Side-chain replacements in a nanobody directed at an LpdD-like domain

The target was a bacterial protein containing an LpdD-like, chaperone-like domain, and the binder was a 117-residue nanobody (VHH).

Target sequence: MTTGHNITGESHNEVRLHTITEKGDDFEIVAIVYELSADCLVILYGGTRPHIGAVGMGQVRPSLRDAEKGSASSSVFTYVGHKEDMVAKTLAEELTRKLGRNTVVVAGIHWDALSEKAVQTITALCKALTGKIVEQLSP

Starting nanobody: QVQLVESGGGLVQPGGSLRLSCAASRSLSDFYYMGWYRQAPGKERESVASHYPGYPPLYADSVKGRFTISRDNAKNTVYLQMNSLKPEDTAVYYCTTRRFGRVSYSWGQGTQVTVSS

Modelled complex:
Amino acid sequence: MTTGHNITGESHNEVRLHTITEKGDDFEIVAIVYELSADCLVILYGGTRPHIGAVGMGQVRPSLRDAEKGSASSSVFTYVGHKEDMVAKTLAEELTRKLGRNTVVVAGIHWDALSEKAVQTITALCKALTGKIVEQLSP
Amino acid sequence: QVQLVESGGGLVQPGGSLRLSCAASRSLSDFYYMGWYRQAPGKERESVASHYPGYPPLYADSVKGRFTISRDNAKNTVYLQMNSLKPEDTAVYYCTTRRFGRVSYSWGQGTQVTVSS
């Protein structure tokens, strides 16, 4: 499910907000996407309690060899005791590369005692969210 | 889909100049990346110039100071100005782009540049 609307209402300095949801195998992950003119902020949450576990930061990195290697770099900060770093970093880098916009992903995804299959399902949902975000922001 | 058509190649003497054009079927504002590659006979294709909106252009060391990438948004055209041409610049030159939101690249058919006495 996706929605989009204009937060500011002003045509020149608009901030646009979209809400995108993916579901599978009793898991639900929500992306709240802010278009900040030339930049993008994604708040990604799911599980028993909303929180902030990690922040991934993607940066457009101009490259002479874009057609061979792409043109994004990324970094991640993870709060103590949290493991969303791979999701936050991976999504920020992929969105940056595909959107051509600096993208920050704030991730708070937590379920207790996940099986290996459940982790795979959640990973697939995060990848599916990336695709929907790109479609929503790149008409 | 994006169509790219290169033109402006030809035969030129060493020290001469050429301007290559790459006409696009879409607005240049749709492109995250625009670049020029070249391929000489028997060689791998190599990048010579890249441009990302909002960033300074990048150039291969072998052409830096001699080649300039530029654009004309009104004509949906990207240019490669090539000055002080050398025989080693002889190659087929290709324009390439990638649209915002896509991972695939569009390529032109190429234009031949020959630098010879």

The site discussed here comprised a strand and loop running from target Q59 into a short helix at A67–K69, a helix end and turn at R97–N102, and the C-terminal region at V134–P139, with H12, E35 and A38 nearby. All structures and binding outcomes were computed, and none was measured. Nanobody numbering is sequential along the chain.

Each trial was made from, and compared with, the best design up to that point, called the working design. The first was the starting nanobody, which had no reliable modelled pose.

In trial 1, G101K in CDR3 made the nanobody bind worse in the prediction. Neither glycine nor the long, positively charged lysine gave a dependable pose, so no contact could explain the difference. The starting sequence was retained.

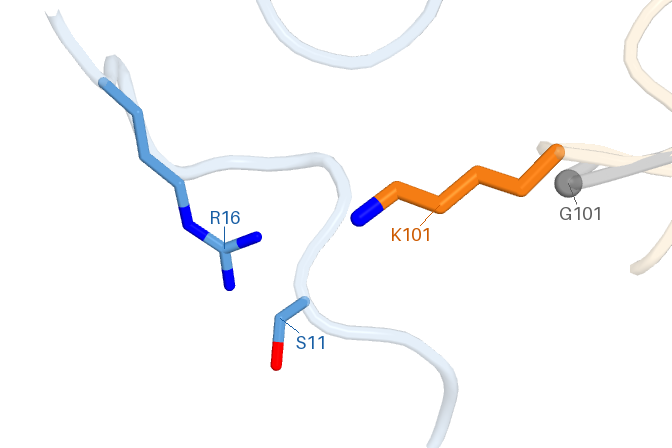
G101K near target S11 and R16, with the old binder laid onto the new pose; the old side chain is gray, the new one orange and target residues blue. The close-ups each come from a single predicted structure, whose polar contacts are dashed; a bond that most other predictions lack is treated as absent in the text.

In trial 2, F100Y+G101N greatly boosted predicted binding, and a defined pose emerged. Binder Y100 rested against target G100 and R101. Binder N101 formed a backbone-to-backbone hydrogen bond with target L99, packed against L99, R101 and L137, and made further hydrogen bonds with R101, the L137 backbone and, through its own backbone, S138. A short amide that both donates and accepts hydrogen bonds plausibly suited this junction of turn and C-terminus, although the two replacements were not separated. Both entered the working design.

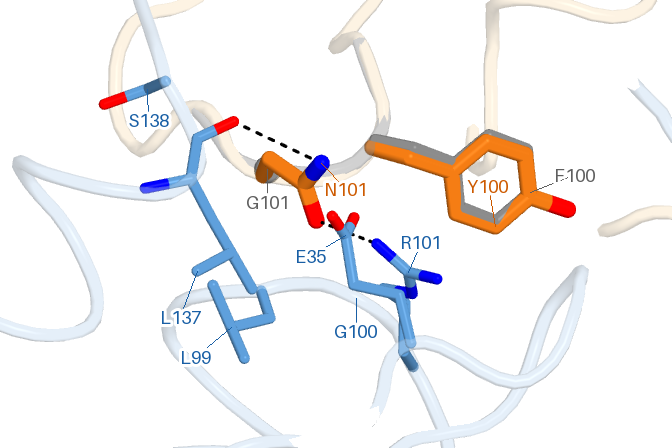
F100Y+G101N with target E35, L99, G100, R101, L137 and S138, the old binder laid onto the new pose.

Trial 3 evaluated Y32I in CDR1, and the result was a looser predicted binder than the working design. The tyrosine had hydrogen-bonded to target D66 and lain against G100. Isoleucine, which has no polar group, instead touched target S37 in a different pose. The rearrangement made it hard to blame any one contact, and Y32 was kept.

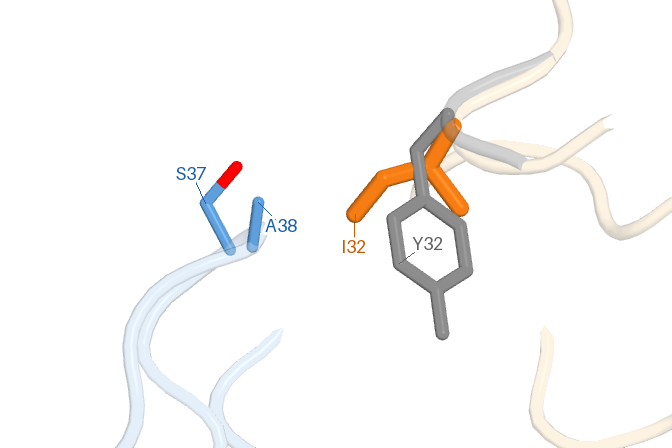
Y32I near target S37 and A38, with the old binder laid onto the new pose.

In trial 4, Y105L in CDR3 made the nanobody bind better in the model. The tyrosine had packed on target D66 and A67 and hydrogen-bonded to the side chain and backbone of D66, whereas leucine lay against A67 and E68. Binder Y32 and Y33 also left D66, Y33 took over from Y37 against A67, and binder R98 gained hydrogen bonds to the backbone of A67 and E68. The smaller, nonpolar side chain may have let the nanobody settle against the short helix, more than repaying the lost bonds. L105 was carried forward.

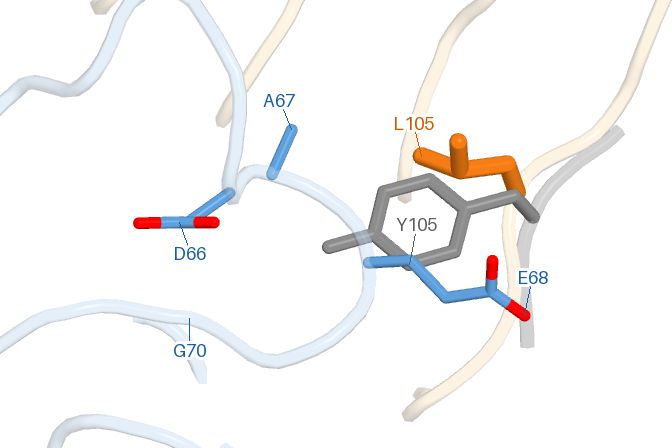
Y105L with target D66, A67, E68 and G70.

In trial 5, Y59W+V103L did not appreciably alter predicted binding. Binder position 59, in CDR2, only grazed target L64 with either ring, and position 103, in CDR3, packed against target K98 as either valine or leucine. The added bulk found no new partner, and neither replacement was adopted.

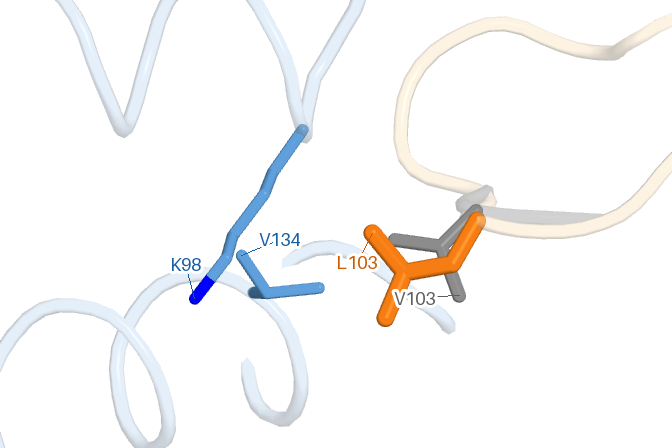
V103L with target K98 and V134.

Trial 6 evaluated Y59W alone, and the variant was predicted to bind about as tightly as the working design. Tryptophan again made only glancing contact with target L64, as expected at the rim of an interface. Together with the previous trial, this suggested that V103L was also roughly neutral in this background. Y59 stayed.

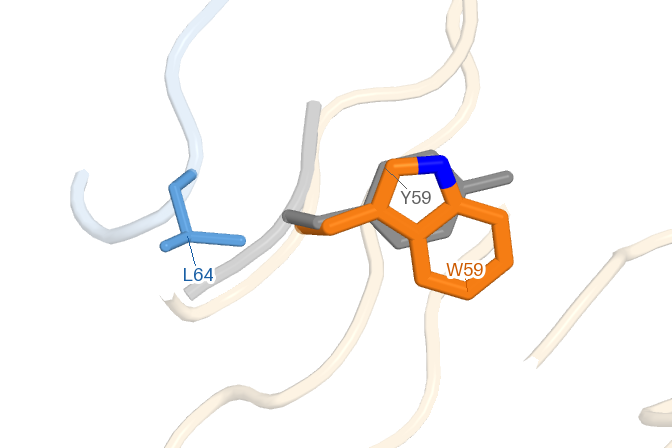
Y59W beside target L64.

In trial 7, R98Y+N101H in CDR3 made predicted binding far worse, and no reliable pose remained. Binder R98 had hydrogen-bonded to the backbone of target A67, E68, R97 and K98, while binder N101 had bonded to target E35, L99, R101 and L137. Tyrosine cannot reproduce the several hydrogen-bond donors of arginine, and histidine holds its polar atoms differently from asparagine. Either change could have been responsible, and both were discarded.

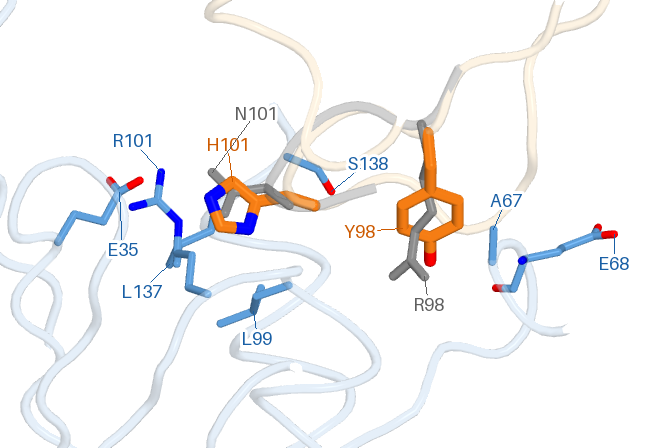
R98Y+N101H laid onto the earlier design's pose, with target E35, A67, E68, L99, R101, L137 and S138.

In trial 8, Y32K sharply reduced predicted binding. The tyrosine had packed against target V60 and G100. Lysine kept the G100 contact and bonded to the backbone of target R97, but binder R98 lost its bonds to the R97 and K98 backbone, and binder S50 lost its bond to L64. The lysine may have competed with the arginine for the same helix end, in an area already rich in positive charge. It was not retained.

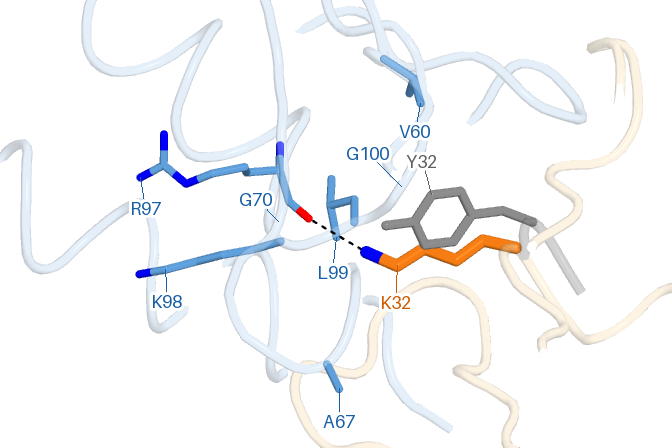
Y32K with target V60, A67, G70 and R97–G100.

Trial 9 evaluated Y32V+V103L, which gave a tighter predicted binder than the working design. Binder V32 kept the contact with target G100 but not V60, and binder L103 reached E68 as well as K98, whose side chains both offer nonpolar stems. Framework Y37 gained a hydrogen bond to the target R65 backbone, while the bonds from binder S50 to L64 and from binder R98 to E68 were lost. The earlier apparent neutrality of V103L hinted at a role for valine, but Y32V was never tested alone and the pair may have acted together. Both were carried forward.

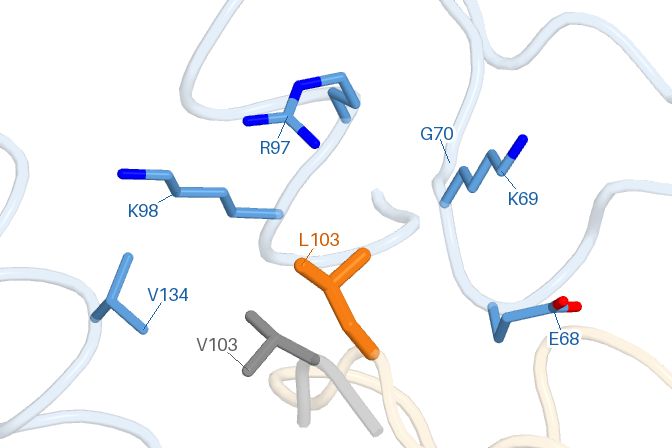
V103L with target E68, K69, G70, R97, K98 and V134.

In trial 10, V32L+R102T made the nanobody bind worse in the prediction. Leucine at binder position 32 touched target V60 in addition to G100. In CDR3, R102 had brushed target K98, S138 and P139, and threonine brushed only K98. These modest changes did not explain the decline, though they showed that an extra contact need not bring a gain. The working design was unchanged.

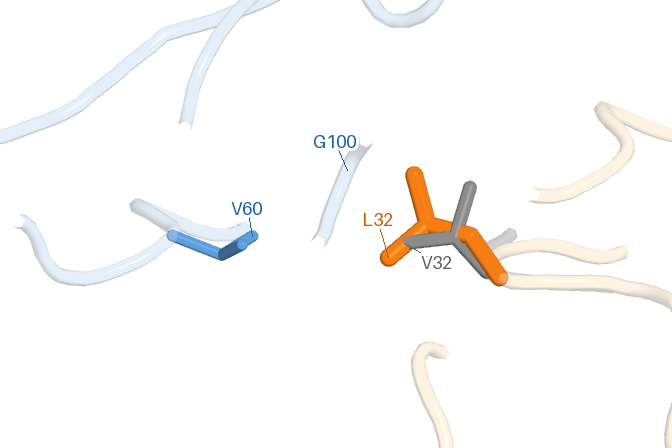
V32L with target V60 and G100.

In trial 11, Y55H+L103E greatly reduced predicted binding. In CDR2, histidine stayed against target P62 but lacked the tyrosine's hydrogen bond to the V60 backbone. Glutamate only skimmed target K69 and K98, giving up the leucine's packing on E68 and K98. The pose shifted: binder Y33, Y52 and R98 engaged target D66, the last through a salt bridge, while the Y33 contact with A67 and the bonds from Y37 to R65 and from R98 to K98 disappeared. The shorter ring and a negative charge near target E68 could each have contributed. Neither was kept.

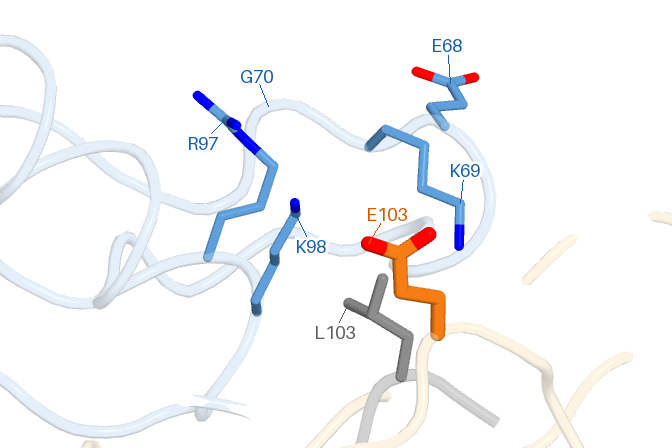
L103E with target E68, K69, G70, R97 and K98.

Trial 12 evaluated R98G+L103E, and the variant was a far looser predicted binder, with no dependable pose. Glycine removed the side chain that had bonded to the backbone of target A67, R97 and K98, and glutamate again replaced the leucine lying on E68 and K98. Since a pose had survived L103E in the previous trial, loss of the arginine was a plausible cause of the collapse, though it was not isolated. The pair was rejected.

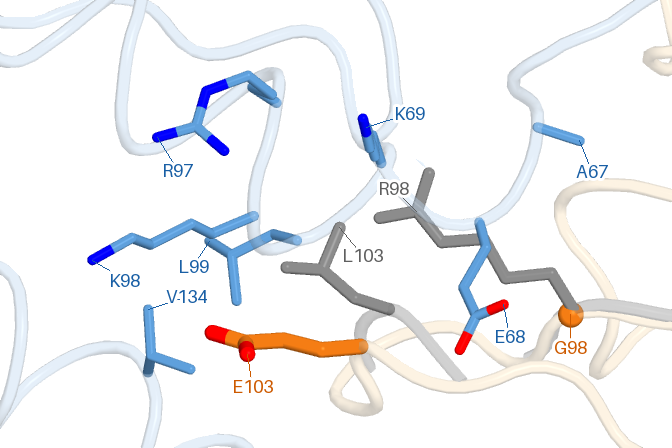
R98G+L103E with target A67, E68, K69, R97, K98, L99 and V134.

In trial 13, L58Y+L103Q made modelled binding worse. Binder L58, in CDR2, had covered target P62, S63 and L64, whereas tyrosine touched only P62. Glutamine kept the contact with target K98 but not E68. The bond from binder Y37 to R65 and the packing of binder S50 on L64 were also lost. Both leucines appeared to fit their surfaces better than these more polar substitutes, and both stayed.

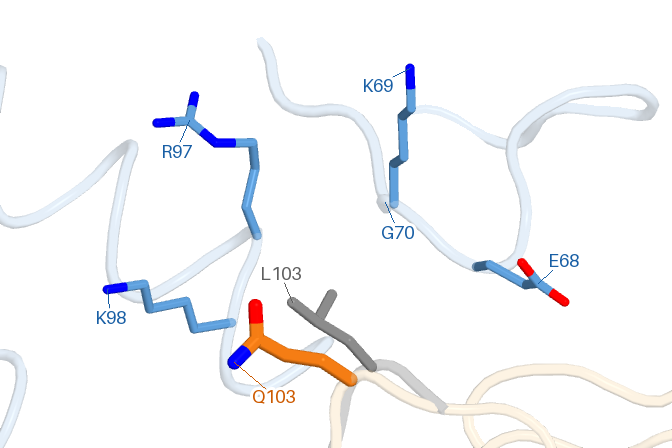
L103Q with target E68, K69, G70, R97 and K98.

In trial 14, D30N+Y100L markedly reduced predicted binding. Binder D30, in CDR1, had only grazed target H12, and asparagine made no consistent contact. Binder Y100 had spanned target A38, G100 and R101, but leucine reached R101 alone. Binder L103 also left E68, while binder N101 gained a backbone hydrogen bond to S138. Loss of the broad ring over the target's turn seemed the likelier cause, although the replacements were not separated. Neither was adopted.

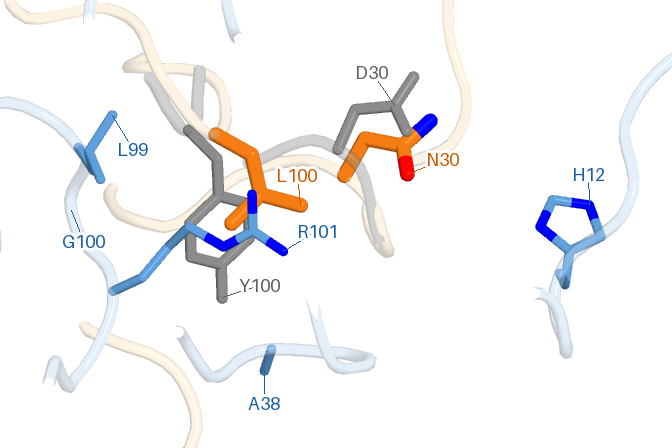
D30N+Y100L with target H12, A38, L99, G100 and R101.

Trial 15 evaluated Y59S+N101I, which gave a much looser predicted binder that could not be placed reliably. Binder Y59 had been marginal to the interface at target L64, whereas binder N101 had hydrogen-bonded to target L99, R101 and L137. Isoleucine has no side-chain hydrogen-bonding groups, and its branching may strain the loop, but a structural cost of Y59S could not be excluded. The working design stood.

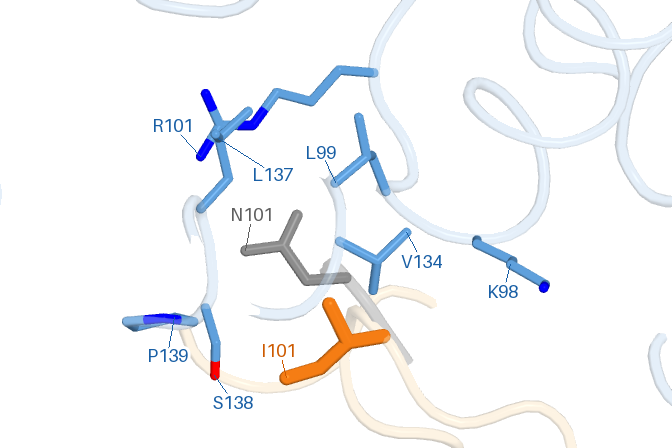
N101I with target K98, L99, R101, V134, L137, S138 and P139.

In trial 16, Y33L+N101Y made the nanobody bind far worse in the model. Position 33, in CDR1, packed on target A67 with either side chain. Binder Y101 kept the bonds to target L99 and R101 and spread over R101, S138 and P139, but lacked the bond to the L137 backbone. Binder Y37, S50 and R98 also lost their bonds to the backbone of target R65, S63 and R97, respectively. Wider packing apparently did not make up for this weakened network, and both replacements were discarded.

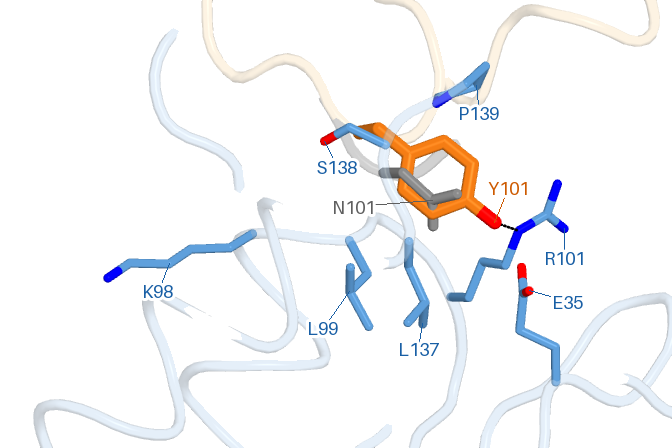
N101Y with target E35, K98, L99, R101, L137, S138 and P139.

In trial 17, S29I+L58T reduced predicted binding. Isoleucine in CDR1 packed on target H12, which serine had only brushed. Threonine, however, retained just a slight touch on L64 in place of the leucine's coverage of target P62–L64, and binder L103 left E68. A peripheral gain probably failed to offset the lost packing along the loop. Neither replacement was kept.

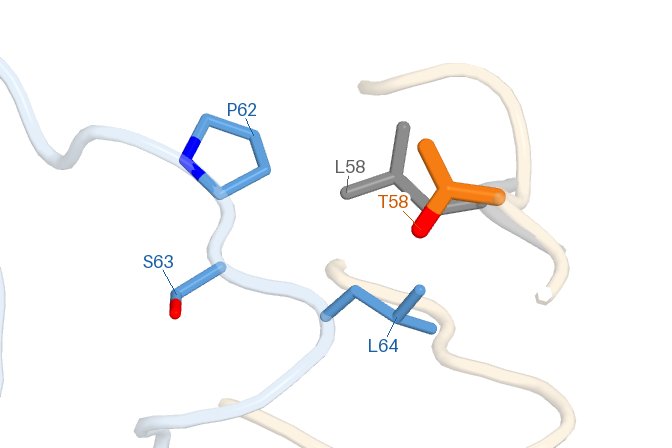
L58T with target P62, S63 and L64.

Trial 18 evaluated L58F+R102Y, and the result was a looser predicted binder than the working design. Phenylalanine touched the same target residues as leucine, P62–L64, and tyrosine packed on target S138, one of the residues that arginine had grazed. Elsewhere, binder Y37 lost its bond to R65 and binder L103 left K98. One or both rings may have disturbed the overall seating, and the pair was not adopted.

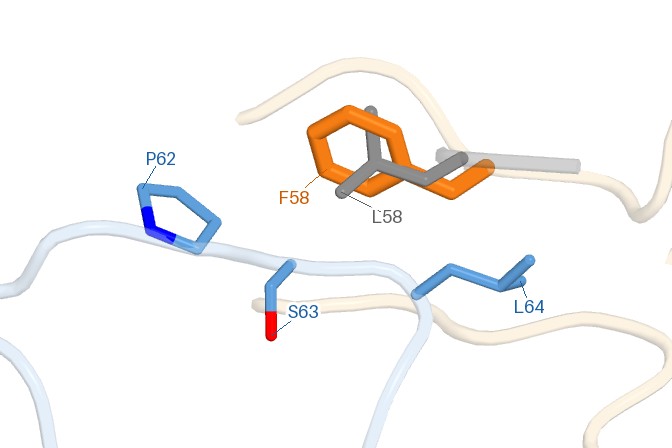
L58F with target P62, S63 and L64.

The best design overall was that of trial 9, carrying Y32V+F100Y+G101N+V103L+Y105L. It had a confidently modelled interface and was predicted to bind far better than the starting nanobody.

Final nanobody: QVQLVESGGGLVQPGGSLRLSCAASRSLSDFVYMGWYRQAPGKERESVASHYPGYPPLYADSVKGRFTISRDNAKNTVYLQMNSLKPEDTAVYYCTTRRYNRLSLSWGQGTQVTVSS

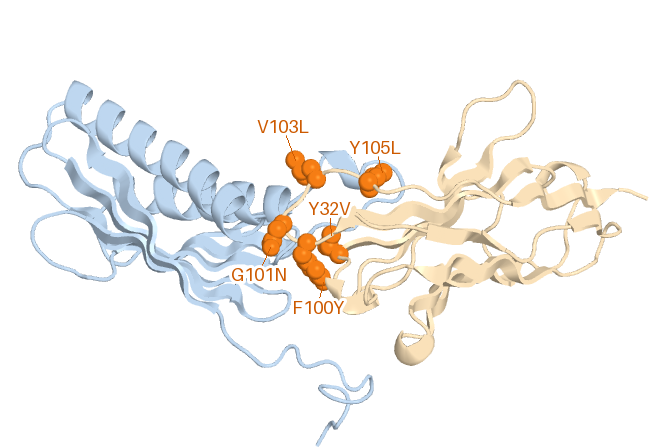
The whole final complex, with the target in pale blue, the binder in pale orange and side chains that differ from the start as orange spheres.

The predictions favored a binder that hydrogen-bonded to the target's exposed backbone and surrounded those bonds with well-fitted packing. In CDR3, this meant arginine at position 98 to reach the backbone of target A67, R97 and K98, tyrosine at 100 to cover target A38, G100 and R101, and a compact amide at 101 to join target L99, R101 and L137. Leucines at binder positions 103 and 105 suited the nonpolar parts of target A67, E68 and K98. Along target V60–R65, binder Y37, S47, S50 and Y55 supplied hydroxyl-bearing side chains and hydrogen bonds to the backbone, while Y52 and L58 packed against the loop. In CDR1, Y33 lay on target A67, and valine at 32, paired with L103, lay on target G100.

The predictions disfavored lysine or isoleucine at binder position 32 in the backgrounds tried, and enlarging the ring at 59 brought no benefit. They also disfavored every variant that replaced binder R98, N101, Y100 or L58 or put a polar residue at 103, although that evidence came from paired replacements. New contacts with target D66, H12 or the C-terminal tip were not enough to improve predicted binding when backbone hydrogen bonds or packing elsewhere were given up.